Scientist: The target is a bacterial N-acetyltransferase domain-containing protein: MVLRAFNDDDFAAVHEYGADADVVRYLPGGPNTAGETRAARSRAAAVRQERPRRHDDFAVVLRAEQRLIAACGLHLSEPDSRQRFIGYALNRRHWGRGYATEAARGLLVVGFQHVGLHRIFATCDPANAASARVLEKIGMRREGQLREHVWTKGRWRDSPLYALLQREWRPEPVLQ

The starting design is a 68-residue minibinder: TVEFEVDGRRYRVRYPRSSDDDDDDDEITAVTATANPGYVFVILEFPDGDEEFHIIYPDGSVIVVLFN

Where do they meet?

Colleague: The binder's last strand pairs with the target's first, at M1 and L3. Binder side chains cover target F58 and a helix bearing E102, G106, V109, V110, Q113 and H114. All structures and outcomes here are computed, and none has been confirmed by experiment.

Scientist: Take binder replacements G38→R, I63→N and V64→Y. G38 grazes target E172, I63 rests on E102, and V64 sits against V2 while its backbone pairs with M1 and L3. Is binding tightened or loosened?

Colleague: Greatly loosened, by the look of the prediction, and no reliable pose emerges. A polar residue and a bulky ring may disturb the pairing strand, but the three replacements can't be separated. The start remains the parent, the design we build on.

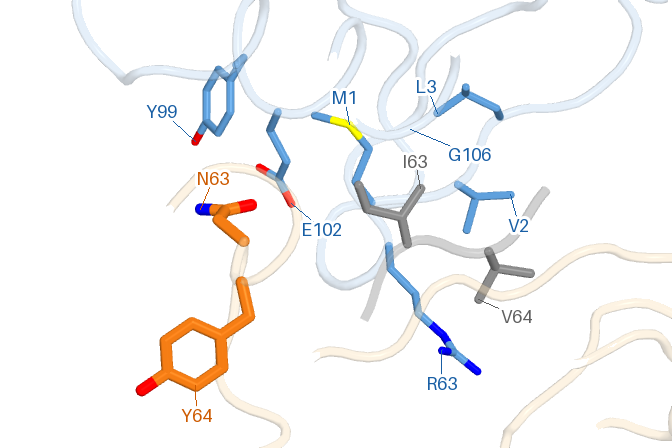
Binder V64→Y and I63→N, laid onto the parent's pose near target M1, V2, L3 and E102, with old side chains gray, new ones orange and target residues blue. Only one of the repeated predictions is pictured each time, with dashes for its possible hydrogen bonds; only those that persist from model to model count as bonds in the text.

Scientist: Binder Y39 lies against target V109, Q113, W169 and P171, hydrogen-bonding to Q113, and V64 touches V2. Tighter or looser after Y39→F and V64→F?

Colleague: Predicted looser, so the parent stays. F39 loses its Q113 contact, hydrogen bond included, while F64 keeps the strand pairing and reaches target R63. The missing hydroxyl could be responsible, or another large ring at 64.

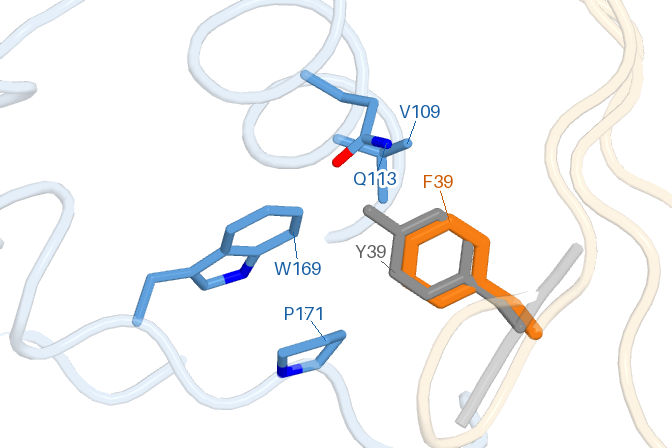
Binder Y39→F beside target V109, Q113, W169 and P171.

Scientist: Binder loop residue P16 just brushes target R63, and F53 covers V110 and H114. If we swap in P16→Y and F53→I, does the binder hold on any differently?

Colleague: Yes, it is predicted to hold better, and this becomes the parent. Y16 settles against target V2, and I53 keeps only H114. Binder I55 loses contact with G106, and N68 its hydrogen bond to R48. The tyrosine's added surface may outweigh those losses, though neither replacement is isolated.

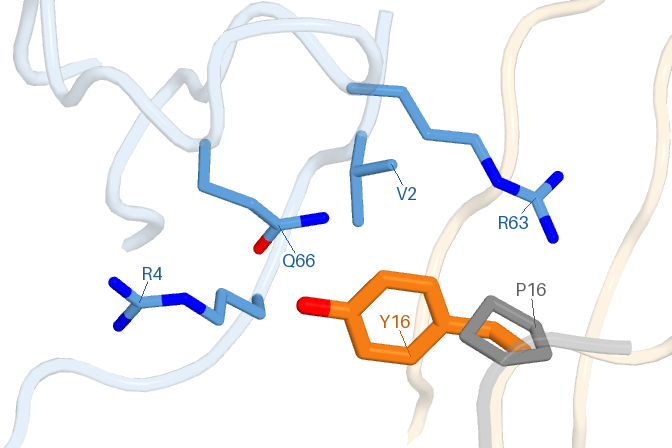
Binder P16→Y near target V2, R4, R63 and Q66.

Scientist: Binder F41 touches target V109 and Q113, L66 pairs with L3 and leans on R4, and F67 meets D56, F58, V110 and H114. Do F41→Y, L66→I and F67→Y tighten or loosen binding?

Colleague: Seemingly neither, as modelled, so the parent stands. Y41 hydrogen-bonds to H114, Y67 to D56, and binder N68 to R48 again, while I66 keeps leucine's contacts. The new bonds may merely replace bonds to water.

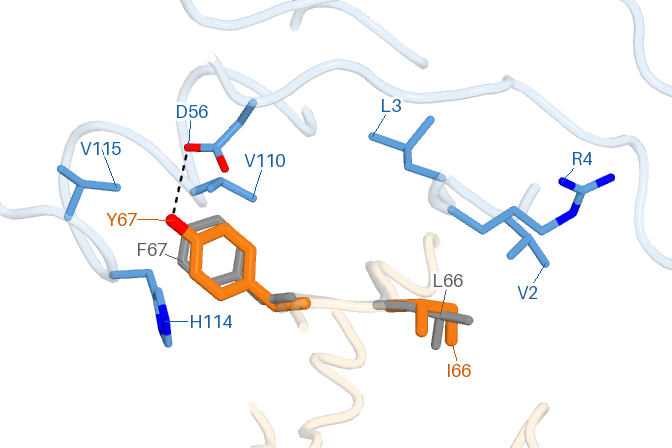
Binder F67→Y and L66→I near target L3, R4, D56 and H114.

Scientist: In the pairing strand, binder I63 rests on target E102, and L66 on R4. Tighter or looser after I63→V and L66→V?

Colleague: Tighter in the prediction, and both carry forward. The valines keep those contacts. Elsewhere, binder Y16 gains a hydrogen bond to R4, I55 returns to G106, and N68 bonds to R48. Valine suits strands, and the smaller side chains may let the sheet seat more closely.

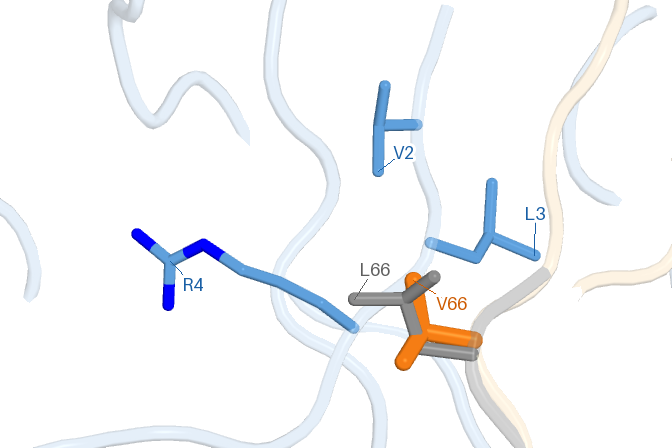
Binder L66→V beside target V2, L3 and R4.

Scientist: Binder Y57 skims target R105, G106 and V109, and loop residue P58 has no lasting contact. With Y57→F and P58→T, is the hold any different?

Colleague: Not really; the computed hold is much as before, and we keep the parent. F57 lies against R105 and V109, T58 grazes P173, and binder D59 forms a salt bridge with R105. The contacts don't explain why nothing is gained.

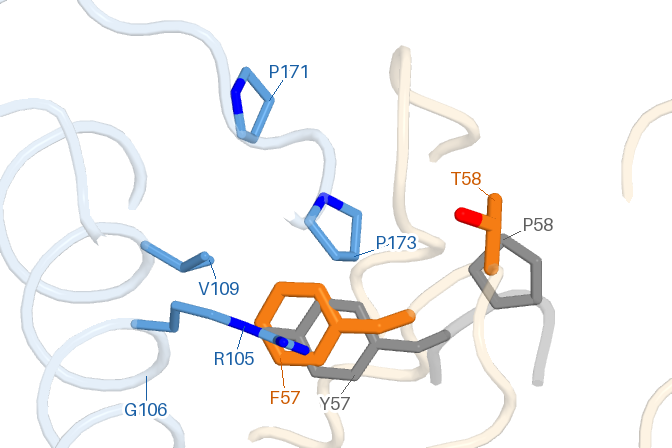
Binder Y57→F and P58→T near target R105, V109 and P173.

Scientist: Now pair Y57→F, again replacing that light touch on the target helix, with A30→R, where the binder makes no steady contact. Is binding tightened or loosened?

Colleague: Neither, going by the prediction, so the parent is unchanged. F57 again meets R105 and V109, and R30 finds no partner. The hydroxyl at 57 appears dispensable.

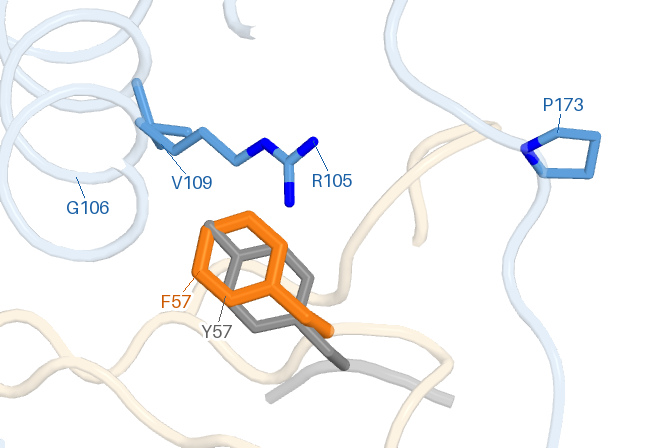
Binder Y57→F beside target R105, G106, V109 and P173.

Scientist: Binder E51 hydrogen-bonds to target H114, I53 leans on that histidine, and V65 nestles against L3, F58 and V110. Tighter or looser after E51→D, I53→T and V65→T?

Colleague: Looser, as computed, and none is kept. The threonines keep the same neighbours, but the shorter D51 touches H114 without bonding to it. Binder Y15 also loses a backbone hydrogen bond to target R63. The lost bonds may cost something, as may a hydroxyl in the greasy patch around 65.

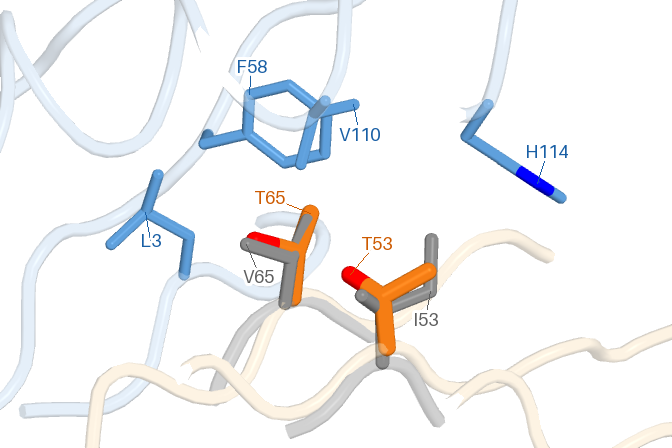
Binder V65→T and I53→T against target L3, F58, V110 and H114.

Scientist: Binder T34 hardly reaches target Q113, while I55 sits on G106 and V109. Does swapping in T34→Q and I55→M change the hold?

Colleague: Yes, it is expected to lose hold, so the parent stays. Q34 and M55 have the same partners as before, which leaves the cause unclear. Perhaps flexible methionine fits over the helix less neatly than rigid, branched isoleucine.

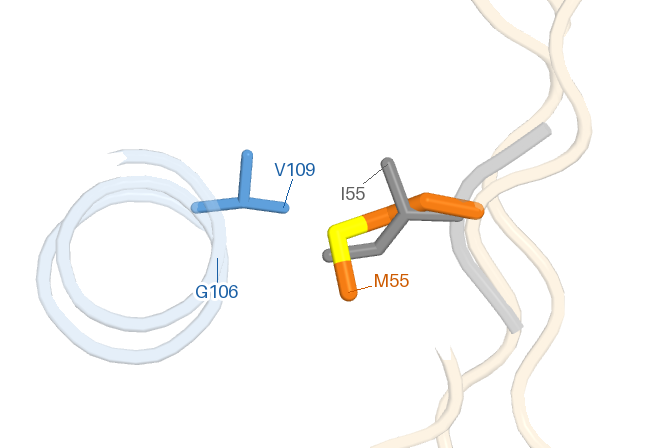
Binder I55→M over target G106 and V109.

Scientist: Binder E51 bonds to target H114, and F67 touches F58, V110 and H114. With E51→Q and F67→Y, is binding tightened or loosened?

Colleague: Seemingly neither in the model, and the parent stands. Q51 preserves the hydrogen bond, suggesting that reach matters more than charge there. Y67 again bonds to D56 without evident benefit.

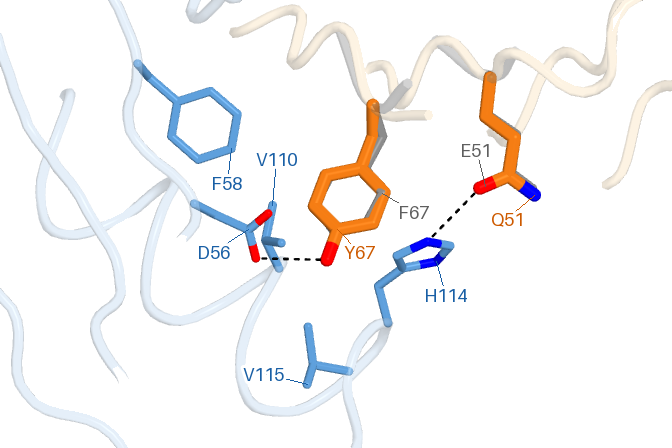
Binder F67→Y and E51→Q near target D56, F58, V110 and H114.

Scientist: Binder Y16 now touches target V2, R4 and R63, hydrogen-bonding to R4, and V65 contacts L3, F58 and V110. Tighter or looser after Y16→E and V65→P?

Colleague: Predicted far looser, with no trustworthy pose, so both are dropped. Proline lacks a backbone NH and tends to break strands, and glutamate gives up the ring's broad surface. Either could contribute.

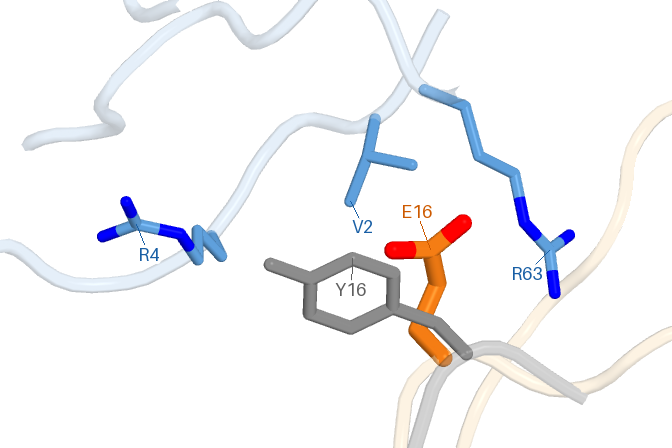
Binder Y16→E, laid onto the parent's pose near target V2, R4 and R63.

Scientist: Try Y16→F and V65→A at those same contacts, plus Y39→G, where the tyrosine spans target V109, Q113, W169 and P171. Does the binder hold on differently?

Colleague: Yes, it loses much of its predicted hold, and we keep the parent. F16 retains V2 and R4 without the hydrogen bond, G39 loses steady contact, and A65 only grazes L3 and V110. Binder N36, G38 and F41 pick up target P171, while Y15 lets go of R63. Stripping side-chain bulk from 39 and 65 probably leaves gaps that these new contacts cannot offset.

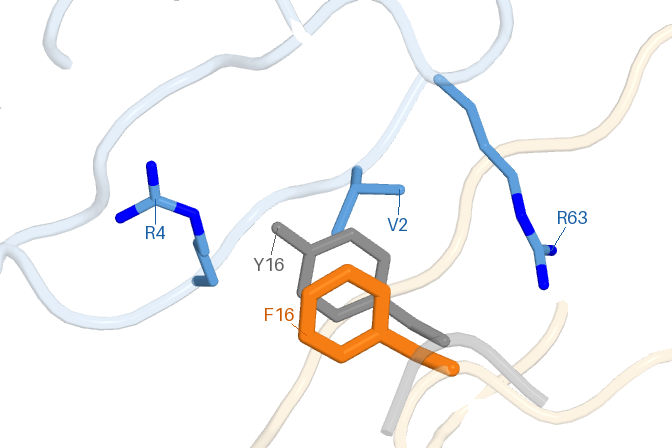
Binder Y16→F beside target V2, R4 and R63.

Scientist: Binder F41 rests on target V109 and Q113, and H54 brushes R63. Do F41→W and H54→N tighten or loosen binding?

Colleague: They loosen it sharply, by the look of the model, so neither is kept. W41 adds contact with H114, and N54 has no steady partner. Tyrosine seemed tolerated at 41, so tryptophan may be too wide, though H54→N could share the blame.

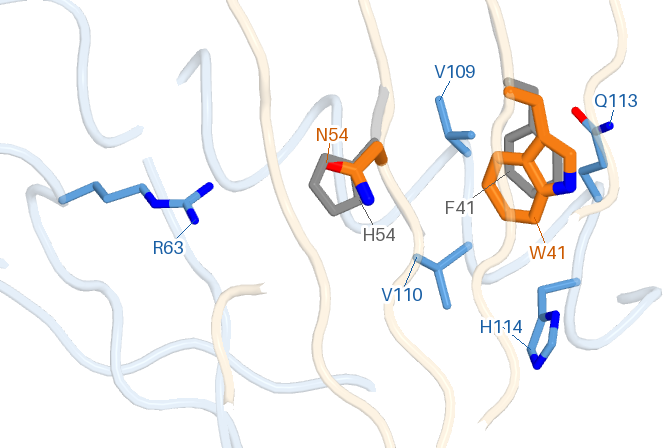
Binder F41→W and H54→N near target R63, V109, Q113 and H114.

Scientist: Binder Y15 bonds to target R63 through its backbone, V64 pairs with M1 and L3 beside V2, and F67 touches F58, V110 and H114. Tighter or looser after Y15→A, V64→T and F67→L?

Colleague: Predicted tighter, making this the parent. A15 and T64 preserve their contacts, and L67 keeps F58 and H114 but leaves V110. Threonine has valine's strand-friendly shape and may suit an exposed edge, but the contacts don't reveal which replacement helps.

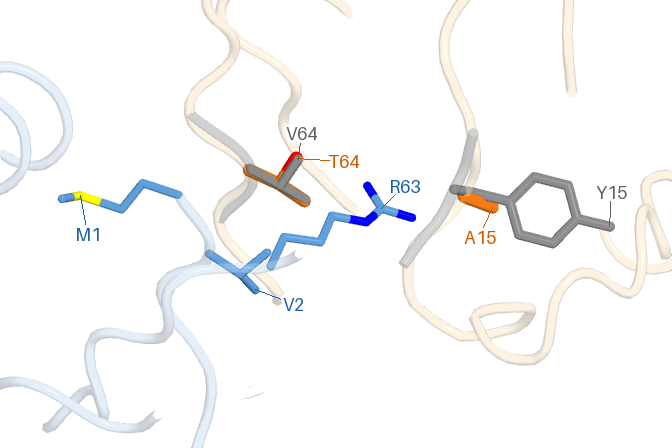
Binder V64→T and Y15→A near target M1, V2 and R63.

Scientist: Binder Y16 lies against target V2 and bonds to R4, and V65 still meets L3, F58 and V110. If we swap in Y16→A and V65→P, is the hold any different?

Colleague: Yes, the predicted hold is far weaker, no dependable pose appears, and the parent stays. Both designs with proline at 65 lose their pose, but both also lose the ring at 16, so the causes remain entangled.

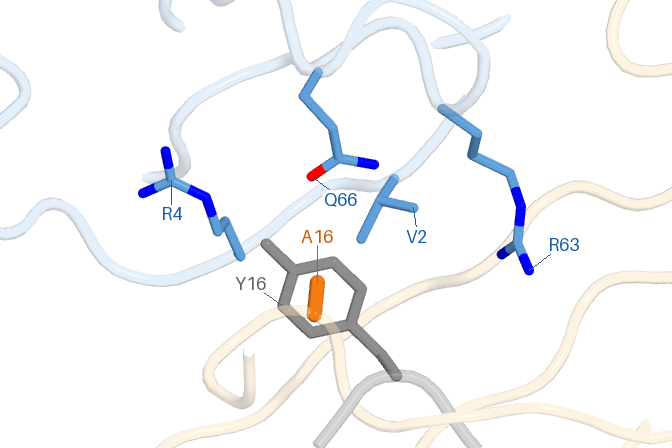
Binder Y16→A near target V2, R4, R63 and Q66.

Scientist: Which design comes out best overall?

Colleague: The one carrying Y15→A, P16→Y, F53→I, I63→V, V64→T, L66→V and F67→L. It has a confidently modelled interface and is predicted to bind far better than the start: TVEFEVDGRRYRVRAYRSSDDDDDDDEITAVTATANPGYVFVILEFPDGDEEIHIIYPDGSVVTVVLN

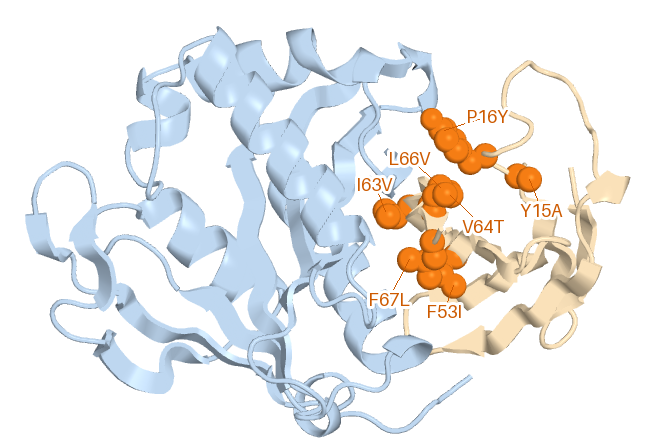
The final complex, with the target pale blue, the binder pale orange and side chains that differ from the start as orange spheres.

Scientist: So what does this target want from a binder?

Colleague: The predictions favor a strand at binder positions 62 to 66 pairing with target M1 and L3, built from compact, branched side chains. That includes valine at 65, against L3, F58 and V110. Along the target helix, they favor phenylalanine at 41, isoleucine at 53 and 55, leucine at 67, and a side chain at 51 long enough to hydrogen-bond to H114. Tyrosines at 16 and 39 combine packing with hydrogen bonds to target R4 and Q113.

Since replacements come in groups, the warnings are inferences. The predictions disfavor large rings at 64, proline or smaller or polar residues at 65, tryptophan at 41, methionine at 55, and giving up either tyrosine. Extra polar contacts to target D56 or R105 bring no clear predicted gain.